The target is a bacterial VOC domain-containing protein.

Target sequence: MNVQGFHHVAIQARDIERVTAFYRDLLGFPELARHPRPDGTLRSIWVGVPGGGFLAIEASSGEPEGRPFRHEHPGLLLLAFRIARSERDSVVSELTQAGVTLEHQTKWTVYVRDPEGNRVALSHHPED

Starting nanobody (VHH), numbered sequentially along the chain: EVQLVESGGGLVQAGGSLRLSCVASGITIRNAIMAWYRQPPGNERDWVATIYGDETDYADSVKGRFTVSRDNAKNTLYLQMNSLEPEDTATYYCWDNQNNIWGQGTLVTVSS

A model of the two together, with the target as the first chain:
């Protein structure tokens, strides 16, 4: 078996345009595709993740899960994206200026949520 | 070194056609996720078309008029533009997802 990396990750969103704006306009992930349903409403939007693969943002009618992290709920924990160490201060500044709450920070990593509560990290680990 | 170079832009009458090329060097575009974008004068850069494997996708404003394709032997991405309208006037860029590389762009001007 010769796995070559991530092909994509899919997330669900009630408001796919608002969630896409977070990844596309704030994180800078270029839009790659829009997939309408037969009635013309959007089913999904794809954004390119620099370095390979893409994030598929899929429409859903379910309630977003913006609840606090709980250890008793096993499952996908977060999406972590790579940044350069030299970009750490500008990343923190841009998130703050956009009104994004910095839920947690470590030496290497900043933790936030997208507009529907998905946990997102930006990390330069292991660069000091 | 890694480069994407667009060419094929120019002045064309409304209703005409152009084919843009994006030649990649220092990377292999085979099965890559690649896209075309355009930036109209004084506006933001807009997505036009994406190719990924054997699949293609298009912005609504260009569906049926534009076709993205790839020639792996020439390591070249193409954008065939038909039935051009003045609203298609823009600088056209290609982008490679894997390496996060943009070309320098090629200007397309569509006159009425």

All structures and changes in binding described here come from computation, not measurement.

What does Ile33Trp/Gln98Asn do to the starting nanobody?

Prediction: The variant scores below the start, which remains the working design. The substitutions enlarge a CDR1 side chain and shorten a CDR3 amide. Neither nanobody settles into a reliable position on the target, so contacts cannot explain the difference.

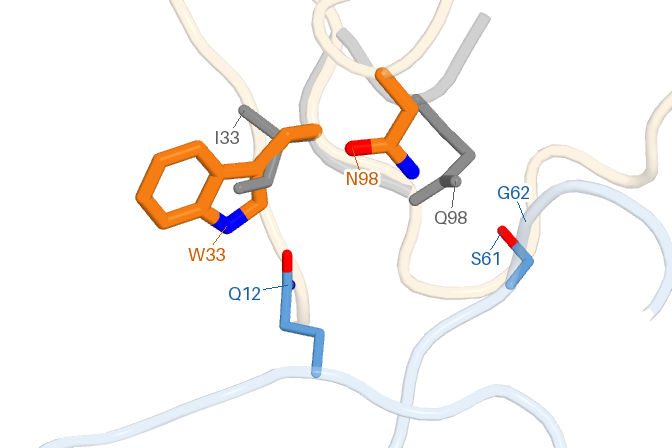
Ile33Trp/Gln98Asn, with the old binder overlaid on the new pose, shows old side chains in gray, new ones in orange and target Gln12, Ser61 and Gly62 in blue. Only one of the repeated predictions is pictured each time, with dashes for its possible hydrogen bonds; only those that persist from model to model count as bonds in the text.

How does Asp54Gly in CDR2 compare?

Prediction: Predicted binding is essentially unchanged. Glycine removes a negative charge and frees the backbone, but the placement on the target stays uncertain. The starting design is kept.

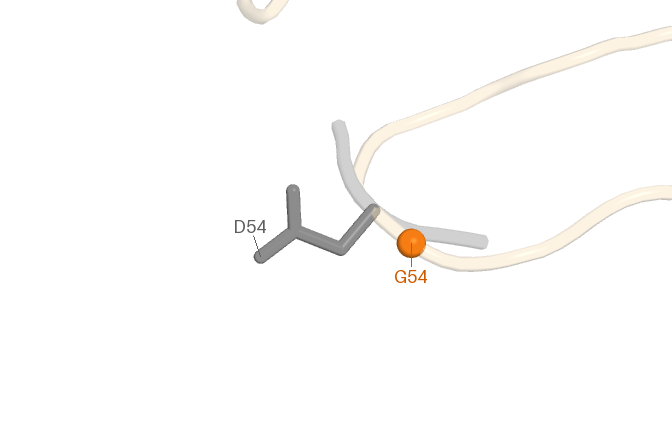
Asp54Gly is shown with no target residue near enough to draw.

What happens with Ile33Tyr/Asp57Asn?

Prediction: This pair is expected to reduce affinity and is set aside. It puts an aromatic ring in CDR1 and neutralizes an acid in CDR2. With no dependable model of either complex, the cause is unclear.

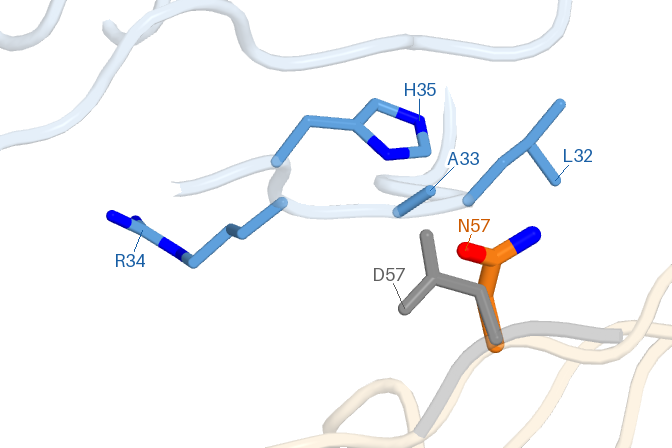
Asp57Asn is shown beside target Leu32, Ala33, Arg34 and His35.

What is the effect of Tyr52His in CDR2?

Prediction: Predicted binding is greatly improved, and this becomes the working design. The nanobody now takes a well-defined position, with His52 resting against target Trp46. The smaller ring may fit where tyrosine could not, although there are no trustworthy tyrosine contacts to compare.

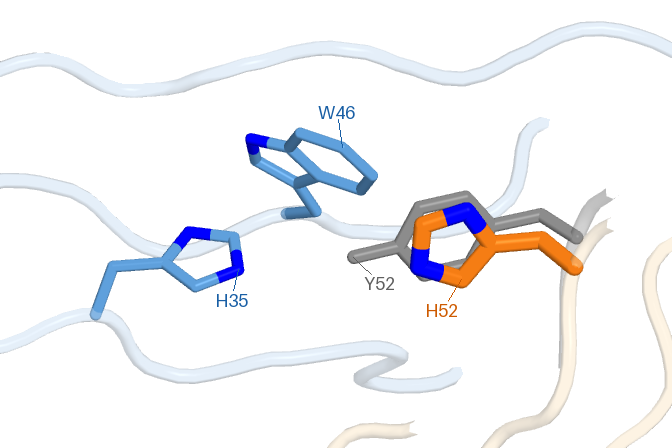
Tyr52His is shown with target His35 and Trp46.

How does the working design respond to Ile33Trp/Trp95Ile?

Prediction: The variant scores far below it and is dropped. Binder Ile33 had lain against target Leu32 and Phe54, while Trp95 in CDR3 covered target Pro30, Leu32 and Gly48. After the exchange, the complex is no longer well defined. Tryptophan may crowd position 33, or isoleucine may be too small to replace the broad ring at 95.

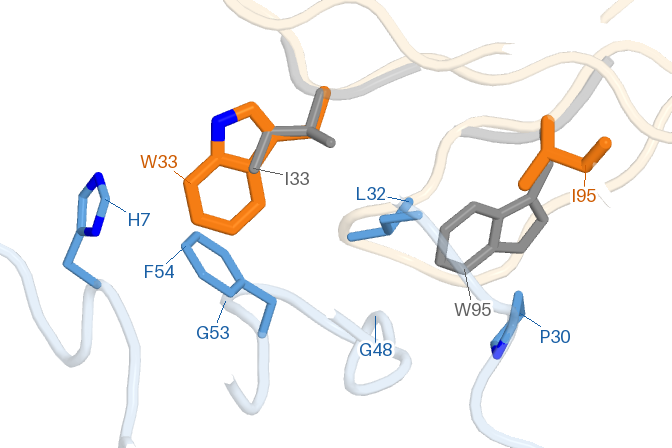
Ile33Trp/Trp95Ile is overlaid on the earlier pose near target Pro30, Leu32, Gly48 and Phe54.

What about Asn97Val in CDR3?

Prediction: A large reduction in affinity is expected, so Asn97 stays. It hydrogen-bonds to the backbone of target Val49 and Gly53, and its own backbone bonds with that of target Gly51. Valine's side chain cannot form hydrogen bonds, which probably explains why the variant has no reliable placement. This glycine-rich stretch of the target offers mostly backbone groups, which suit a small amide.

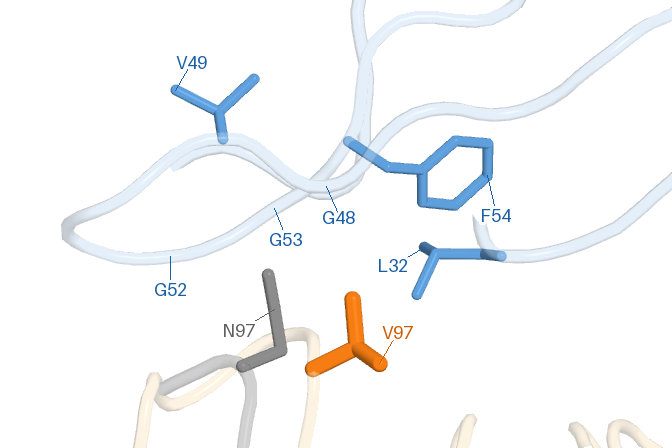
Asn97Val is shown among target Val49, Gly52, Gly53 and Phe54.

Where does Ile33Trp/Asp57Val stand?

Prediction: It scores far below the working design and is not kept. Binder Asp57 had rested on target Ala33 and hydrogen-bonded to target His35, a bond valine cannot supply. Tryptophan at 33 may also disturb the fit against target Leu32 and Phe54. The modelled arrangement becomes uncertain, and either substitution could be responsible.

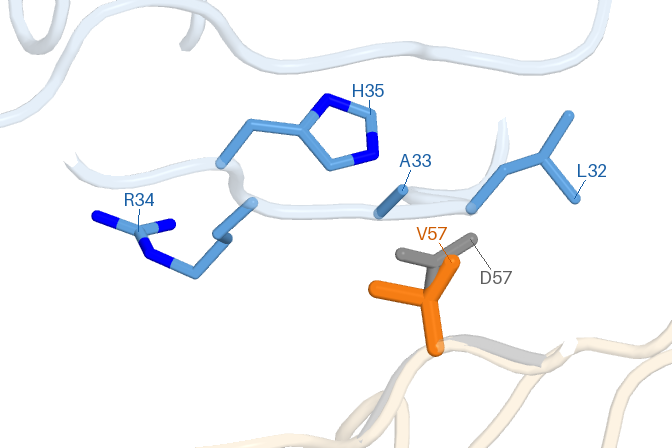
Asp57Val is overlaid on the earlier pose beside target Leu32, Ala33, Arg34 and His35.

What follows from Thr50Ile/Asp57Leu, both in CDR2?

Prediction: Predicted binding is sharply reduced, and the pair is discarded. Binder Thr50 both touches target Leu32 and hydrogen-bonds to its backbone. Isoleucine lacks threonine's hydroxyl, and leucine cannot reproduce the bond from Asp57 to target His35. Either loss might account for the lack of a settled complex.

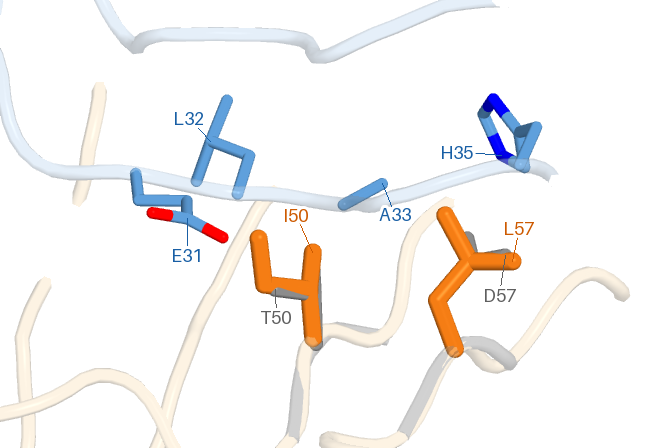
Thr50Ile/Asp57Leu is overlaid on the earlier pose near target Glu31, Leu32, Ala33 and His35.

What does Asp57Asn do by itself?

Prediction: It is expected to reduce affinity greatly, so the working design stands. Asparagine is nearly the same shape as aspartate, yet the nanobody loses its defined position. A side chain this short may depend on its charge to hold target His35, having little other surface to offer.

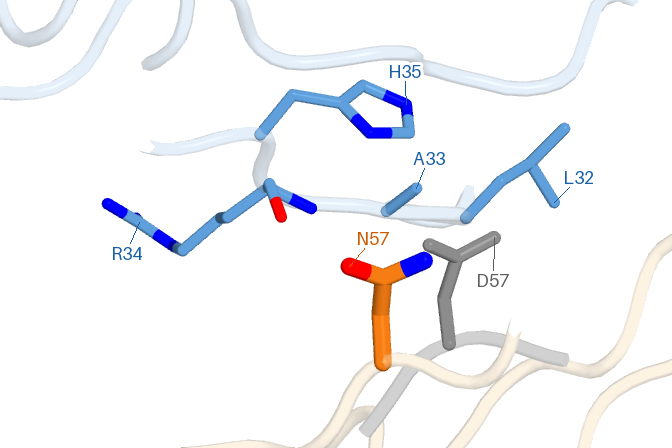
Asp57Asn is shown with target Leu32, Ala33, Arg34 and His35.

How does Asp57Met/Gln98Lys fare?

Prediction: The variant scores above the working design and replaces it. Met57 gives up the hydrogen bond to target His35 but lies against target Ala33, His35 and Trp46. Lys98 only brushes target Gly51, whose backbone Gln98 had hydrogen-bonded. Elsewhere, binder His52 loses its packing on target Trp46, and binder Trp102 gains contact with target Pro30. Methionine's long, flexible chain plausibly makes up for the missing charge through nonpolar contact, although its effect is not separated from that of Lys98.

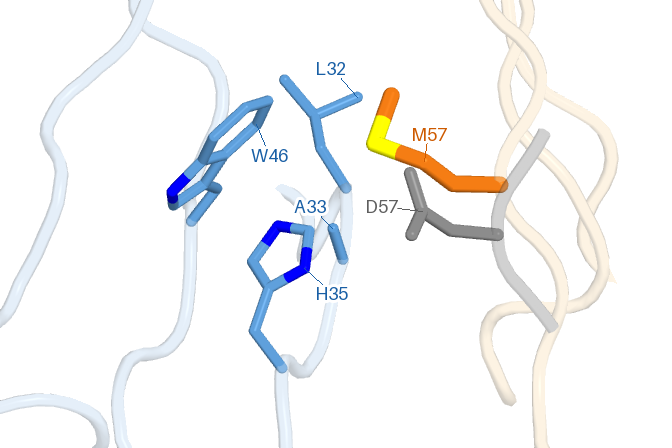
Asp57Met is shown with target Leu32, Ala33, His35 and Trp46.

What comes of Arg30Ser/Asp54Gly?

Prediction: These substitutions are expected to enhance affinity, and both are carried forward. Neither position, in CDR1 and CDR2 respectively, touches the target consistently before or after, so contacts do not explain the gain. Asp54Gly alone made no apparent difference earlier, but that was in a nanobody with no settled placement.

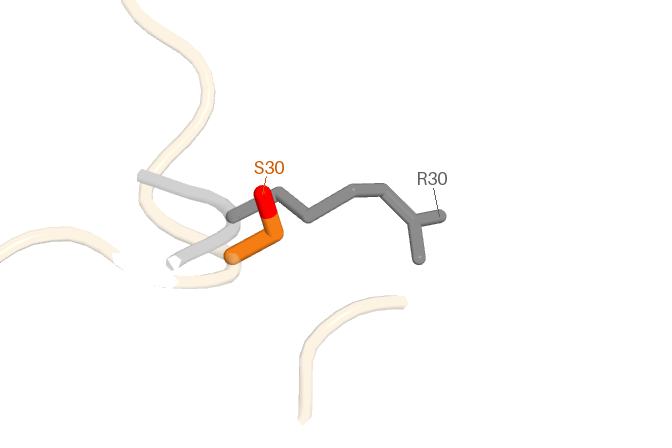
Arg30Ser is shown with no target residue within drawing distance.

What is the result of Met57Ser/Asn100Tyr?

Prediction: Predicted binding is much reduced, and the working design is retained. Ser57 keeps contact with target Ala33 and hydrogen-bonds to the backbone of target Arg34, but no longer reaches target Trp46, which binder His52 touches again. In CDR3, Asn100 had rested on target Pro50. Tyr100 spreads over target Pro30, Gly48, Val49 and Pro50 and bonds to the Gly48 backbone.

Meanwhile, binder Trp95 loses target Leu32 and Gly48, and binder Asn97 gains contact with target Leu32 but loses its bond to target Val49. The tyrosine may be displacing more valuable interactions, or the loss of methionine may be the main cost.

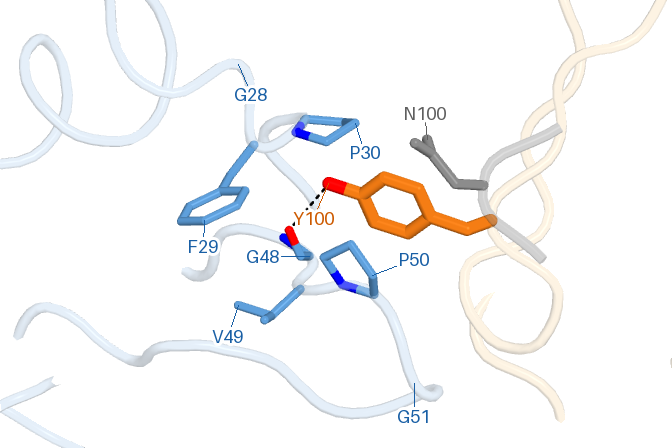
Asn100Tyr is shown with target Pro30, Gly48, Val49 and Pro50.

What happens with Ile33Pro/Asn97Gly?

Prediction: The pair scores far below the working design and is left behind. Ile33 had packed against target Leu32, while Asn97 touched target Gly52 and bonded to the backbone of target Val49, Gly51 and Gly53. The variant cannot be placed reliably. Glycine removes the amide, as valine did, and proline may also distort CDR1.

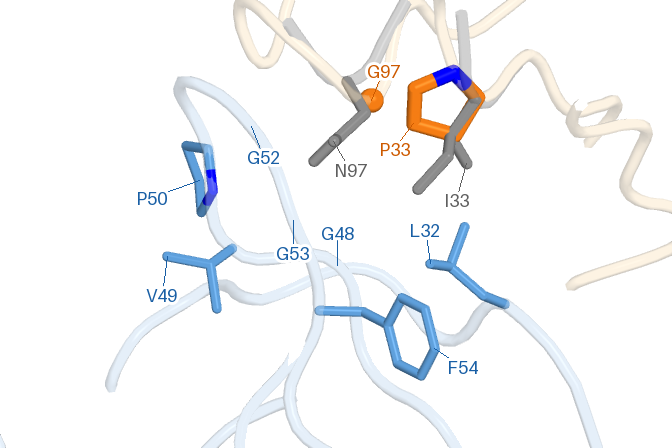
Ile33Pro/Asn97Gly is overlaid on the earlier pose near target Leu32, Val49, Gly52 and Gly53.

How does His52Leu/Lys98Leu compare?

Prediction: Predicted binding is improved, making this the working design. His52 had only grazed target His7 and Phe54, whereas Leu52 sits against the Phe54 ring. Leu98, like lysine before it, makes only marginal contact with target Gly51 and Gly52. The nonpolar fit at 52 is the likelier explanation, though the substitutions were not tried separately.

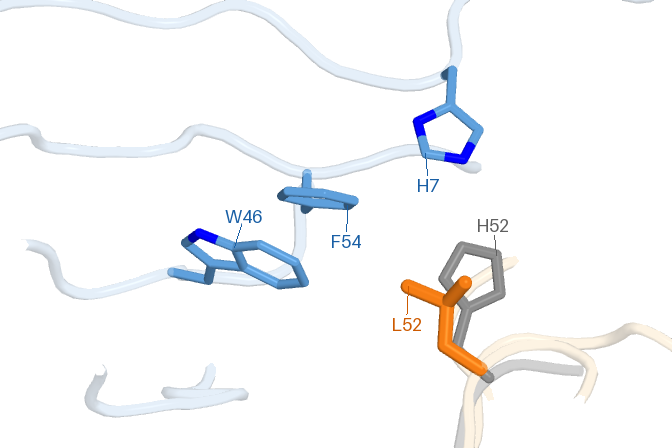
His52Leu is shown with target His7, Trp46 and Phe54.

What does Leu52Val/Asn100Ile do?

Prediction: It is expected to lower affinity substantially and is not adopted. Leu52 had packed against target Phe54 and Asn100 against target Pro50, but the variant has no well-defined position. Valine may be too short to reach the ring, and isoleucine's branch near the backbone may fit poorly in CDR3.

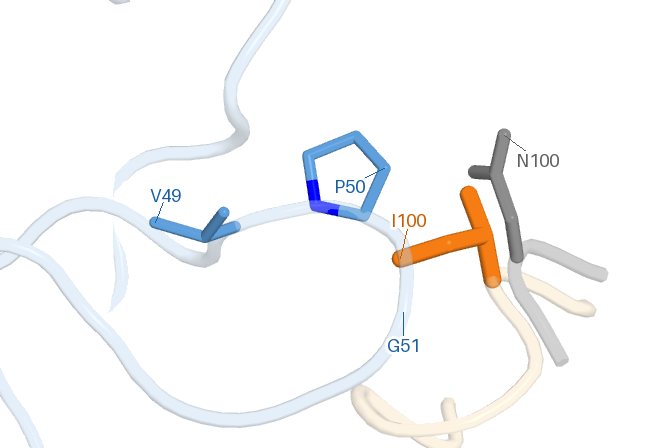
Asn100Ile is shown beside target Val49, Pro50 and Gly51.

What is the effect of Met57Phe/Leu98Gln?

Prediction: The variant scores far below the working design, which stays in place. Phe57 touches target Ala33, His35 and Trp46, just as methionine did, and Gln98 forms a backbone-to-backbone hydrogen bond with target Gly51, which leucine only skimmed. However, binder Trp95 loses target Gly48 and Pro50, and binder Asn97 loses its packing on target Gly52. The rigid ring or the change at 98 may shift CDR3 away from its closest fit.

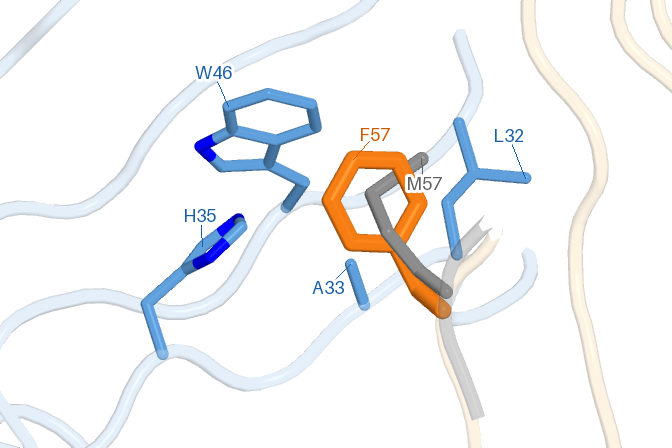
Met57Phe is shown with target Leu32, Ala33, His35 and Trp46.

The best design overall is the one reached with His52Leu/Lys98Leu. Relative to the start it carries Arg30Ser/Tyr52Leu/Asp54Gly/Asp57Met/Gln98Leu. Its predicted binding is far better, and its interface is modelled with confidence.

Final sequence: EVQLVESGGGLVQAGGSLRLSCVASGITISNAIMAWYRQPPGNERDWVATILGGETMYADSVKGRFTVSRDNAKNTLYLQMNSLEPEDTATYYCWDNLNNIWGQGTLVTVSS

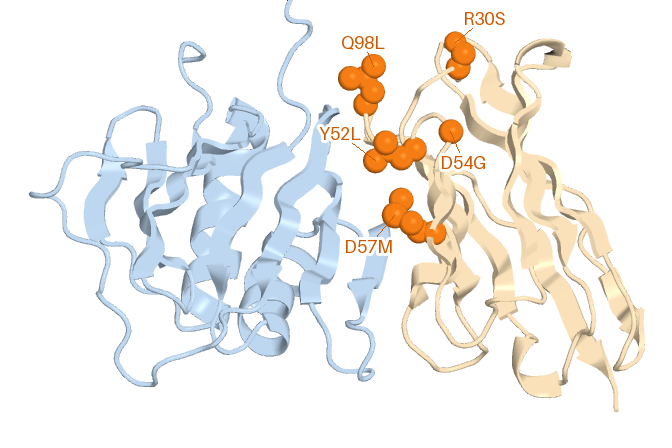
The whole final complex shows the target in pale blue, the binder in pale orange and side chains that differ from the start as orange spheres.

What does this target want from a binder?

The predictions favor nonpolar cover around target Pro30 and Leu32, combined with hydrogen bonds to exposed target backbone. Binder Trp95 spans target Pro30, Leu32, Gly48 and Pro50, supported by Ile33 on target Leu32. The framework contributes too, although these residues were never varied: binder Tyr37 and Trp47 bond to the backbone of target Glu31 and Leu32 respectively, and Trp102 rests on target Pro30.

Small polar side chains are favored at binder Thr50, facing the target Leu32 backbone, and at Asn97, facing the loop from target Val49 to Gly53. Asn97 has the firmer support, because replacing it alone causes a large predicted loss. The best design also has leucine at 52 against target Phe54, flexible methionine at 57 across target Ala33, His35 and Trp46, and compact asparagine at 100 beside target Pro50.

The predictions argue against removing the amide at 97 or exchanging Asp57 for asparagine. From paired substitutions, and so less certainly, they also disfavor aromatics or proline at 33, isoleucine at 50 or 95, valine at 52, tyrosine or isoleucine at 100, and valine, leucine, serine or phenylalanine at 57. New contacts do not appear to pay when they come at the expense of those made by binder Trp95 and Asn97.